Side-chain swaps in a minibinder for TorD

The target is the molecular chaperone TorD from Gordonibacter.

Target sequence: MNEDVLLHAIGMADSCELMSAAFAFPDEDLANALSSGLFMDDALACLLDADAGETALGQASAALTDFARTDAAELIEVLRKGNTIMFLTPGNDVPVWPYEAAFRYTAENHQGAPSLFRSARTIDVERHMREAGVLPKNARREPSDSVWNEFSFLSFLYGSLAAALQEGRDGDAEVWRDRIARFWDEHASCWLSAFMEKTREESSAQTYGKEYAALASLGKIVLYMVEADVSQWKNRG

Starting binder sequence: MDAIDELFDSLIEKSETSPEAWALLQLLMLILAEMDRSGNDDADELIGRLRKAARKYGLKVEKRNGRMVVVPAN

Predicted structure:
């Protein structure tokens, strides 16, 4: 009973960490894990630990199974080209902005270039991190509100919830649930699901984007499960 | 302060009002991501690639008062 709640928090922390790795600029470790099937095995294990249903597990498997048809050396090249084309194209016509402030600015139909570092939304993400005891890594060179940084922060928050649960610190567990819910309501839910859907939509228009459509499908599953947690916690009180 | 940090500071500031600096900042982030993920720490290579790209945007990289900055090429 408490073990199921603990296992869920661990599974969610690990799922969010995999999503952070999936959307960070690709490295050889990611390509090796996808090509070997280890990423899929880990994702399915994390989702099972989080008590995902058979439909979600089937969708995750369907999204990830085809990566094993490409060797790692080819896959890293394809992933890097896709990442660049989808998320890092210089200019105002980035197909999908991978930073919360820029994504939301564009979705709100504002004119001109979004701010990448000095937006109030970016600063507020950093405030959430600082208040939870996390210093944003490399914030001088990388906006802290990237899709991979927000998933990494969600992973940290769920991991901290799991630690409190494992130690029987129920009061601390409620603090960590509140931190997840607040960050979700104020930031992650405002854009991450829309980011995943936009990534899927844009992938059909890009030569090298289809790998990201698959990873975005997994991201939507994980984000749905975070929403379910937050909704459940709000209904408990 | 490291030369790459100085270039980021310069481009972040100028990108608020210059579309060209905005594009170059995105390219700097791309170049750094590619070099970091391949284990390439060669700052002179990064600066050289940035100088070449800056010309496309009417910008140049130079050192002013001991700091690396991006300025209009005139």
């Amino acid at each position: 009973m408490n073990e199921d709640v603990l296992l869920h928090a661990i599974g969610m922390a690990d799922s969010c960490e995999l999503m952070s790795a999936a959307f960070a600029f690709p490295d050889e470790d990611l390509a090796n894990a996808l090509s070997s099937g280890l990423f899929m095995d880990d994702a399915l294990a994390c989702l099972l630990d989080a008590d995902a249903g058979e439909t979600a597990l089937g969708q995750a498997s369907a999204a990830l199974t085809d990566f094993a048809r490409t060797d790692a050396a080819e896959l890293i090249e394809v992933l890097r080209k896709g990442n660049t084309i989808m998320f890092l194209t210089p200019g105002n016509d980035v197909p999908v902005w991978p930073y919360e402030a820029a994504f939301r600015y564009t979705a709100e139909n504002h004119q001109g270039a979004p701010s990448l570092f000095r937006s109030a939304r970016t600063i507020d993400v950093e405030r959430h991190m600082r208040e939870a005891g996390v210093l944003p890594k490399n914030a001088r060179r990388e906006p802290s509100d990237s899709v991979w940084n927000e998933f990494s922060f969600l992973s940290f928050l769920y991991g901290s919830l799991a630690a409190a649960l494992q130690e029987g610190r129920d009061g601390d567990a409620e603090v960590w649930r509140d931190r997840i819910a607040r960050f979700w309501d104020e930031h992650a839910s405002c854009w991450l699901s829309a980011f995943m859907e936009k990534t899927r939509e844009e992938s059909s228009a890009q030569t090298y984007g289809k790998e990201y459509a698959a990873l975005a499908s997994l991201g939507k599953i994980v984000l749905y499960m975070v929403e379910a947690d937050v909704s459940q916690w709000k209904n408990r009180g | 302060m490291d030369a790459i940090d100085e270039l980021f500071d310069s481009l972040i500031e100028k990108s608020e009002t210059s579309p060209e600096a905005w594009a170059l900042l995105q390219l700097l982030m791309l170049i750094l991501a590619e070099m970091d993920r391949s284990g390439n720490d060669d700052a002179d290579e990064l600066i050289g690639r940035l100088r070449k790209a800056a010309r496309k945007y009417g910008l140049k990289v130079e050192k002013r008062n001991g700091r690396m900055v991006v300025v209009p090429a005139n």

Every structure and binding effect described here is predicted by computation rather than measured.

The binder's Asp5, in its first helix, rests against the target's Arg140 and forms a salt bridge with Arg141. Would swapping aspartate 5 to tyrosine help or hurt the interaction?

Prediction: It hurts, so the starting design remains the running best. The candidate cannot be placed reliably on the target. A likely reason is that a bulky, neutral ring cannot replace a negative charge beside two arginines.

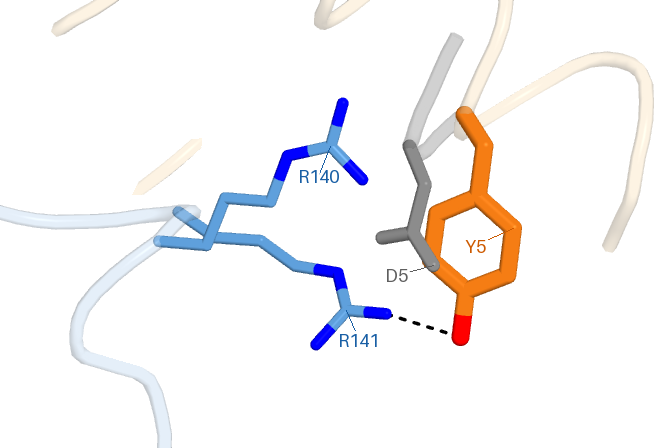
Aspartate 5 to tyrosine beside target Arg140 and Arg141, with the old side chain gray, the new one orange and target residues blue. The close-ups each come from a single predicted structure, whose polar contacts are dashed; the text counts only contacts that most of the models share.

Next door, binder Ile4 lies against target Arg141. Can you tell whether changing isoleucine 4 to glutamate improves or worsens binding?

Prediction: It worsens binding, and the bound arrangement becomes uncertain. An acid near arginine looks attractive, but this position may need nonpolar contact with the arginine's hydrocarbon stem.

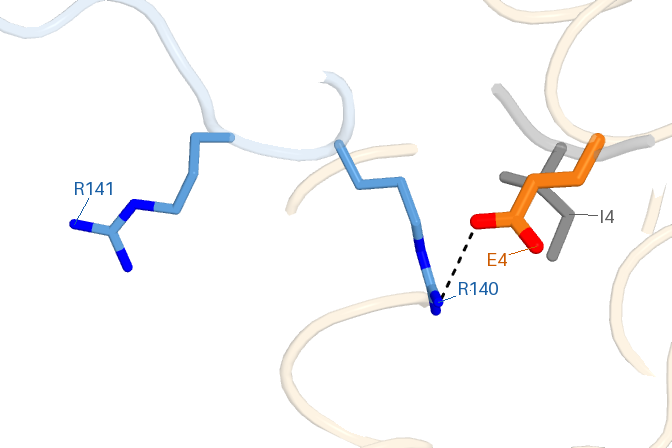
Isoleucine 4 to glutamate, with target Arg140 and Arg141.

In the binder's second helix, Arg37 touches target Phe25 and Asp27, hydrogen bonding to the former's backbone and forming a salt bridge with the latter. Does arginine 37 to alanine confer improved recognition?

Prediction: Yes, recognition improves greatly, and this candidate becomes the running best. Ala37 still touches both residues, without the polar bonds. Elsewhere, binder Asp5 gains a salt bridge to target Arg140, while binder Ile12 and Met29 reach target Arg118 and Tyr99, respectively. Removing a long side chain may let the binder settle closer.

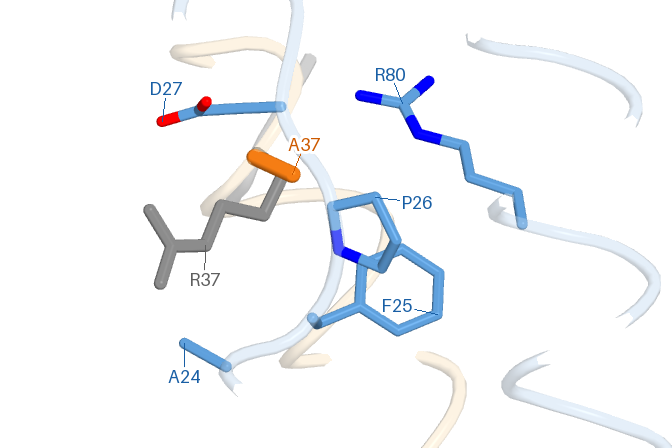
Arginine 37 to alanine, with target Phe25, Pro26 and Asp27.

Binder Leu25, also in the second helix, leans on target Phe117. After swapping leucine 25 to valine, does the binder bind more or less avidly?

Prediction: Less avidly, it seems. Valine hardly reaches Phe117, binder Ile12 loses target Arg118, and binder Met29 loses target Tyr99 and Leu116. Leucine's extra length probably supports this whole patch of packing.

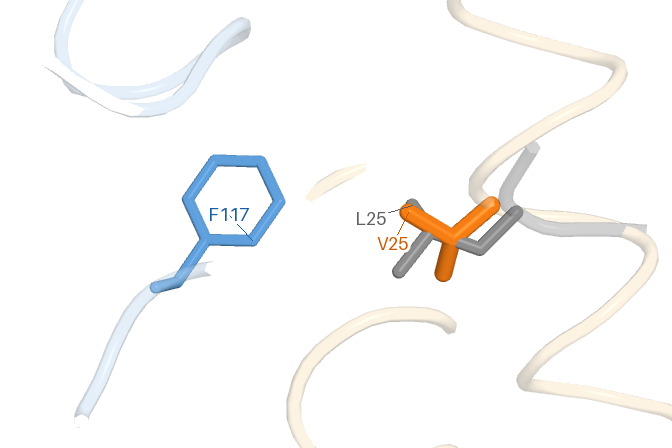
Leucine 25 to valine, with target Phe117.

Glu13, in the binder's first helix, only grazes target Arg118. Is glutamate 13 to glycine a gain-of-affinity swap?

Prediction: No, computed affinity falls sharply, and no dependable complex emerges. So faint a contact does not explain the loss. Glycine may destabilize the helix, and the acid may have attracted the arginine from a distance.

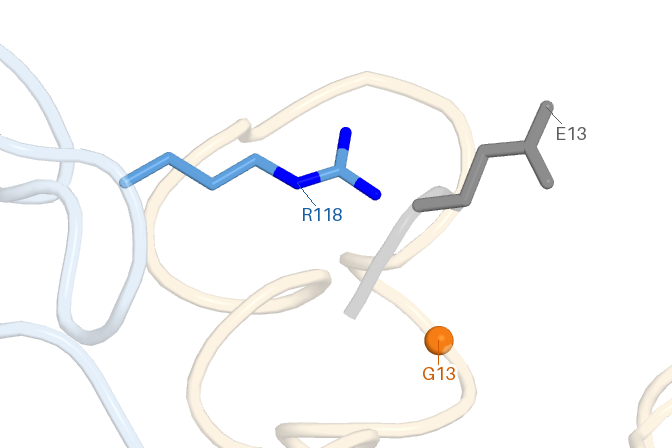
Glutamate 13 to glycine, laid onto the earlier design's pose, with target Arg118.

In the binder's opening loop, Asp2 forms a salt bridge with target Arg141. Would aspartate 2 to serine help or hurt the interaction?

Prediction: It hurts. Serine offers Arg141 a hydrogen bond instead, and binder Asp5 loses its salt bridge to target Arg140. A neutral hydroxyl appears to be a poor substitute for charge here.

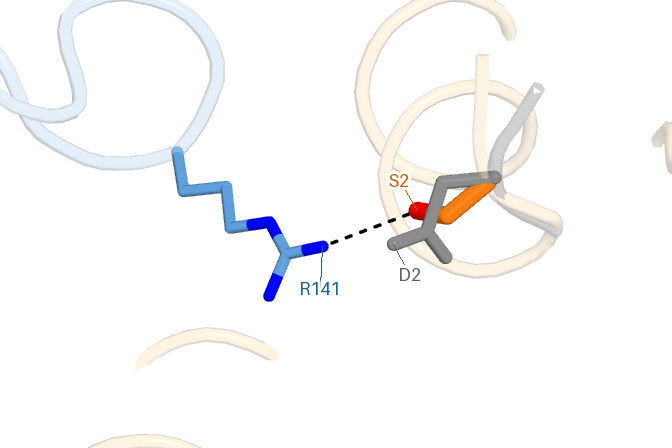
Aspartate 2 to serine, with target Arg141.

Ser38, in the binder's second helix, sits at the edge of contact with Arg80 on a target helix. Can you tell whether serine 38 to aspartate improves or worsens binding?

Prediction: It improves binding, and the swap joins Ala37 in the running best. Asp38 forms a salt bridge with Arg80, which apparently outweighs the loss of contact between binder Leu25 and target Phe117.

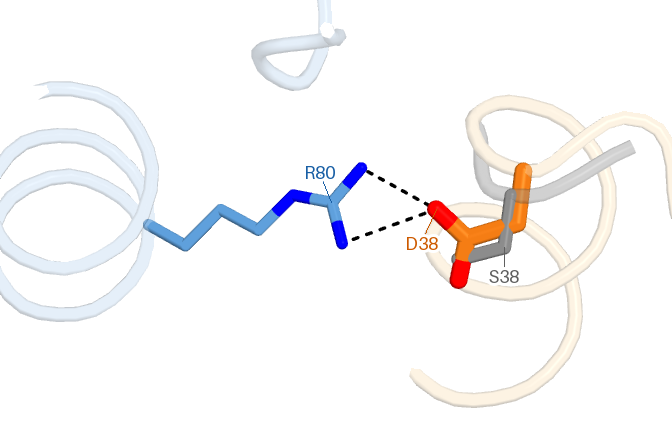
Serine 38 to aspartate, with target Arg80.

At the binder's tip, Met1 rests on target Arg140. Does methionine 1 to serine confer improved recognition?

Prediction: No; recognition is about the same, and the running best keeps methionine. Ser1 makes a backbone hydrogen bond with target Arg141, while binder Asp2 loses its salt bridge to that residue. The gains and losses may roughly cancel.

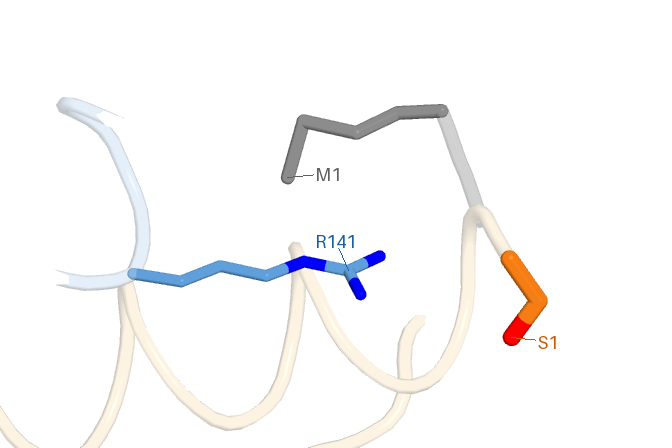
Methionine 1 to serine, with the old binder laid onto the new pose beside target Arg141.

From the middle of the second helix, binder Met29 nestles among target Tyr99, Leu116, Phe117 and Pro143. After swapping methionine 29 to tyrosine, does the binder bind more or less avidly?

Prediction: Far less avidly, it seems. Tyrosine leaves that cluster for target Leu88 and Glu142. Binder Leu27 picks up target Pro90, but binder Leu30 and Ala37 lose target Phe25 and Asp27, respectively. The hydrophobic recess probably accommodates a flexible chain better than a rigid ring with a polar tip.

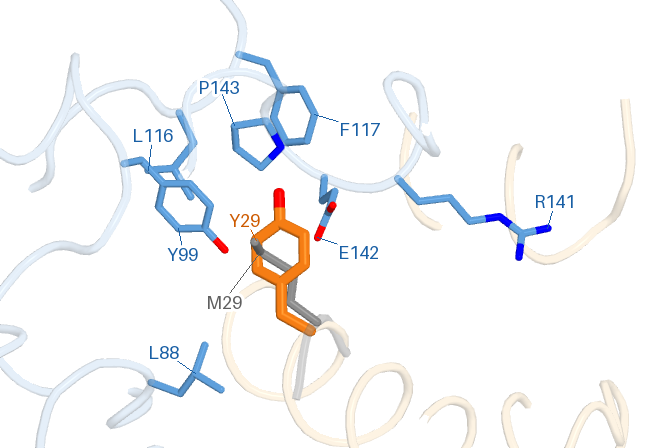
Methionine 29 to tyrosine, with target Leu88, Tyr99, Leu116, Phe117, Glu142 and Pro143.

Binder Asp38 pairs its charge with target Arg80. Is aspartate 38 to glutamine a gain-of-affinity swap?

Prediction: No, it greatly reduces predicted affinity. Glutamine, though longer, scarcely contacts Arg80. With both serine and glutamine faring worse than aspartate, negative charge is probably what matters here.

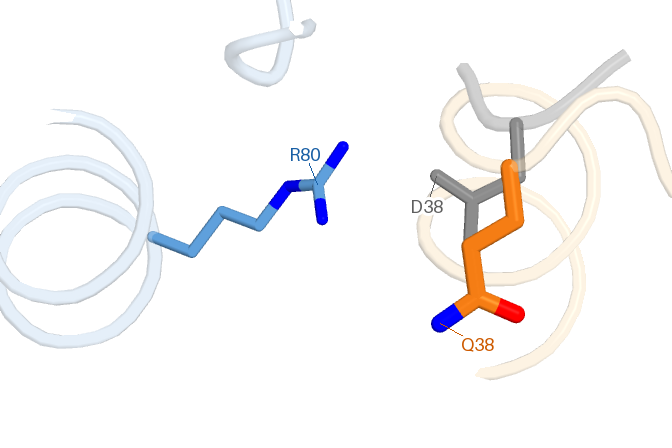
Aspartate 38 to glutamine, with target Arg80.

Binder Ile4 still lies against target Arg141. Would isoleucine 4 to tyrosine help or hurt the interaction?

Prediction: It hurts badly. Tyr4 hydrogen bonds to the backbone of target Arg140, and binder Phe8 shifts from target Arg141 to Phe117 and Arg140. Binder Asp36 gains a salt bridge to Arg141, but binder Asp2 and Asp5 lose theirs. Taken with the glutamate result, this suggests that a modest nonpolar side chain best preserves the arrangement around Arg141.

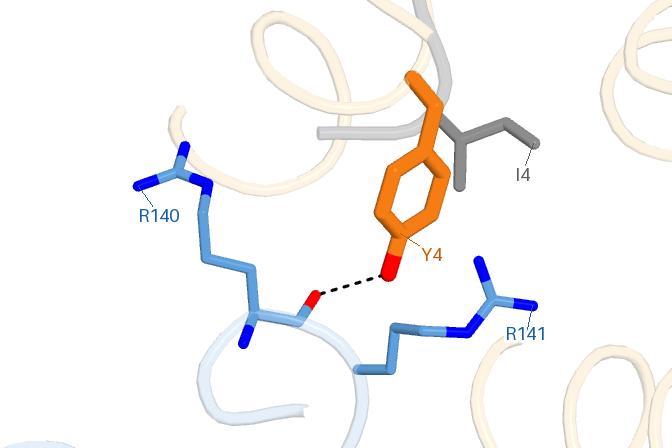
Isoleucine 4 to tyrosine, with target Arg140 and Arg141.

Trp22, in the binder's second helix, sits among target Gly91, Trp97, Ala113, Pro114 and Leu116, and hydrogen bonds to Asn92 and the Gly91 backbone. Can you tell whether tryptophan 22 to phenylalanine improves or worsens binding?

Prediction: It improves binding, and Phe22 enters the running best. The smaller ring keeps the same packing partners without the hydrogen bonds. Binder Glu16 gains a hydrogen bond to target Ser115, and binder Leu25 and Leu27 meet target Phe117 and Pro90, though binder Met29 loses target Leu116. A more compact ring may help its neighbours seat themselves.

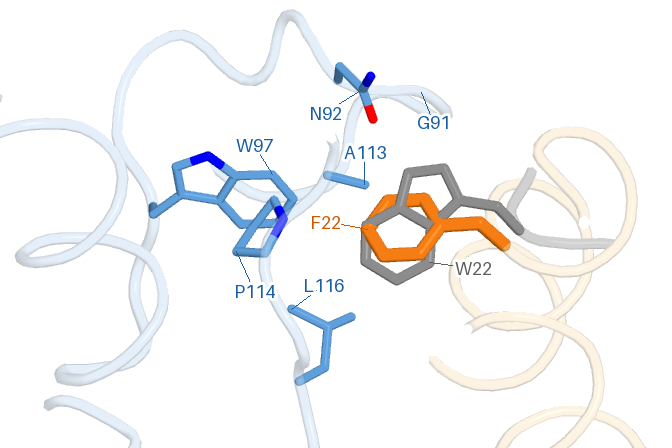
Tryptophan 22 to phenylalanine, with target Gly91, Asn92, Trp97, Ala113, Pro114 and Leu116.

Binder Glu16 now hydrogen bonds from the first helix to target Ser115. Does glutamate 16 to aspartate confer improved recognition?

Prediction: No; recognition is essentially unaffected, so glutamate stays. The shorter acid forms a salt bridge with target Arg118 instead, apparently trading one polar contact for another of similar worth.

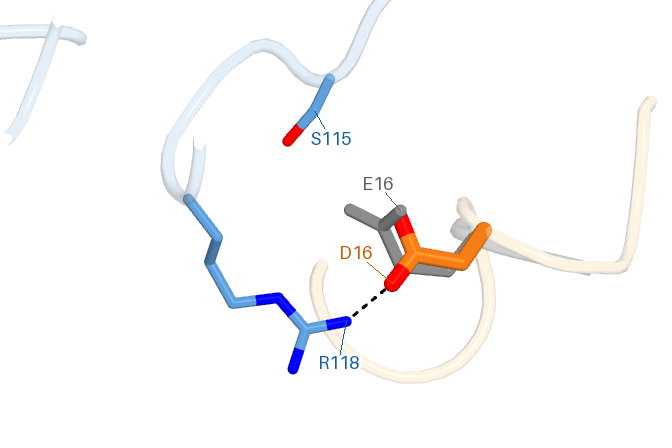
Glutamate 16 to aspartate, with target Ser115 and Arg118.

Gln26, in the binder's second helix, lies against target Pro90 and hydrogen bonds to the backbone of Thr89 and Gly91. After swapping glutamine 26 to glutamate, does the binder bind more or less avidly?

Prediction: Much less avidly, it seems, and the candidate has no trustworthy placement. The two side chains are nearly the same shape, but charged glutamate cannot donate hydrogen bonds. The target loop's backbone probably needs glutamine's amide as a donor.

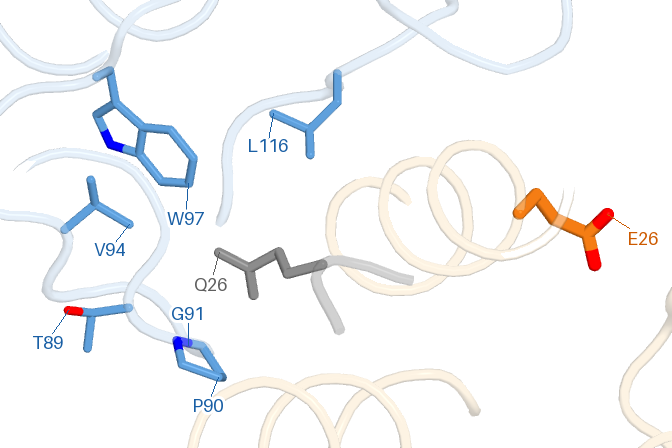
Glutamine 26 to glutamate, laid onto the earlier design's pose, with target Thr89, Pro90 and Gly91.

Phe8, in the binder's first helix, presses against target Arg141. Is phenylalanine 8 to arginine a gain-of-affinity swap?

Prediction: No, it lowers expected affinity. Arg8 touches target Phe117 and Arg140 and hydrogen bonds to the latter's backbone. However, binder Met1 loses Arg140, and binder Asp2 and Ile4 lose their hold on Arg141. Positive charge beside these arginines may push the start of the binder away.

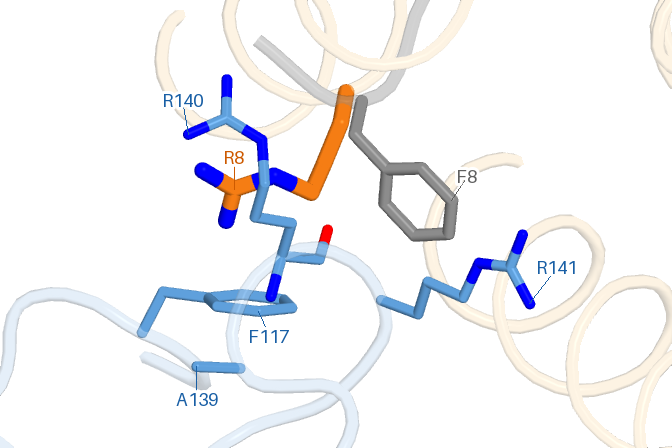
Phenylalanine 8 to arginine, with target Phe117, Arg140 and Arg141.

Ala23, in the binder's second helix, just brushes target Pro90 and Gly91. Would alanine 23 to serine help or hurt the interaction?

Prediction: Neither, really, and alanine stays. Serine's contact with the same residues is just as faint, so the added hydroxyl presumably has little to do.

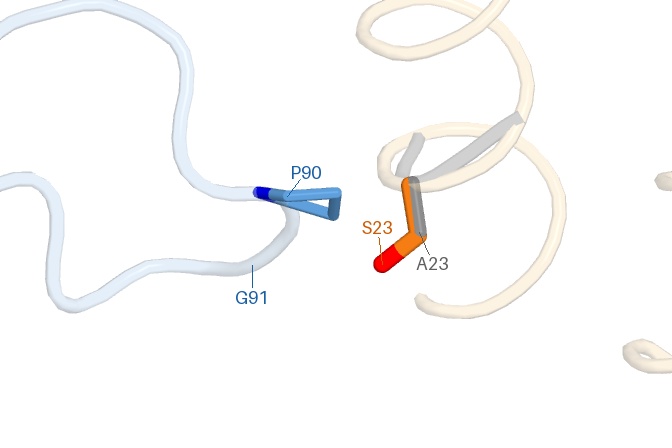
Alanine 23 to serine, with target Pro90 and Gly91.

The best design overall combines arginine 37 to alanine, serine 38 to aspartate and tryptophan 22 to phenylalanine. It is predicted to bind far better than the starting design, with a confidently modelled interface.

Final binder sequence: MDAIDELFDSLIEKSETSPEAFALLQLLMLILAEMDADGNDDADELIGRLRKAARKYGLKVEKRNGRMVVVPAN

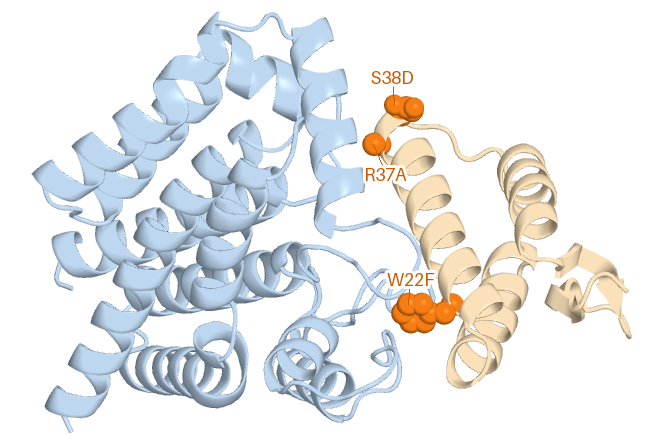
The whole final complex, with the target pale blue, the binder pale orange and the side chains that differ from the start as orange spheres.

The predictions favor a binder that meets the target's arginines with well-placed acids: Asp2, Asp5 and Asp9 facing target Arg140 and Arg141, and Asp38 facing target Arg80. Arg141 also seems to want nonpolar company from binder Ile4 and Phe8.

Along the binder's second helix, they favor hydrophobic side chains of fitting size: Phe22 beside target Trp97, Leu25 and flexible Met29 at target Phe117, and small Ala37 against target Phe25. Binder Leu30 and Ala33 also touch Phe25, though no candidate tests them or Asp9. Position 26 is best served by a neutral amide that bonds to the target's loop backbone, while positions 1, 16 and 23 tolerate the swaps tried.

The predictions weigh against removing the acids at binder positions 2, 5 and 38, adding charge at 4, 8 or 26, placing tyrosine at 4 or 29, shortening Leu25, or putting glycine in the helix at 13. At positions 22 and 37, they favor a smaller side chain even at the cost of polar bonds.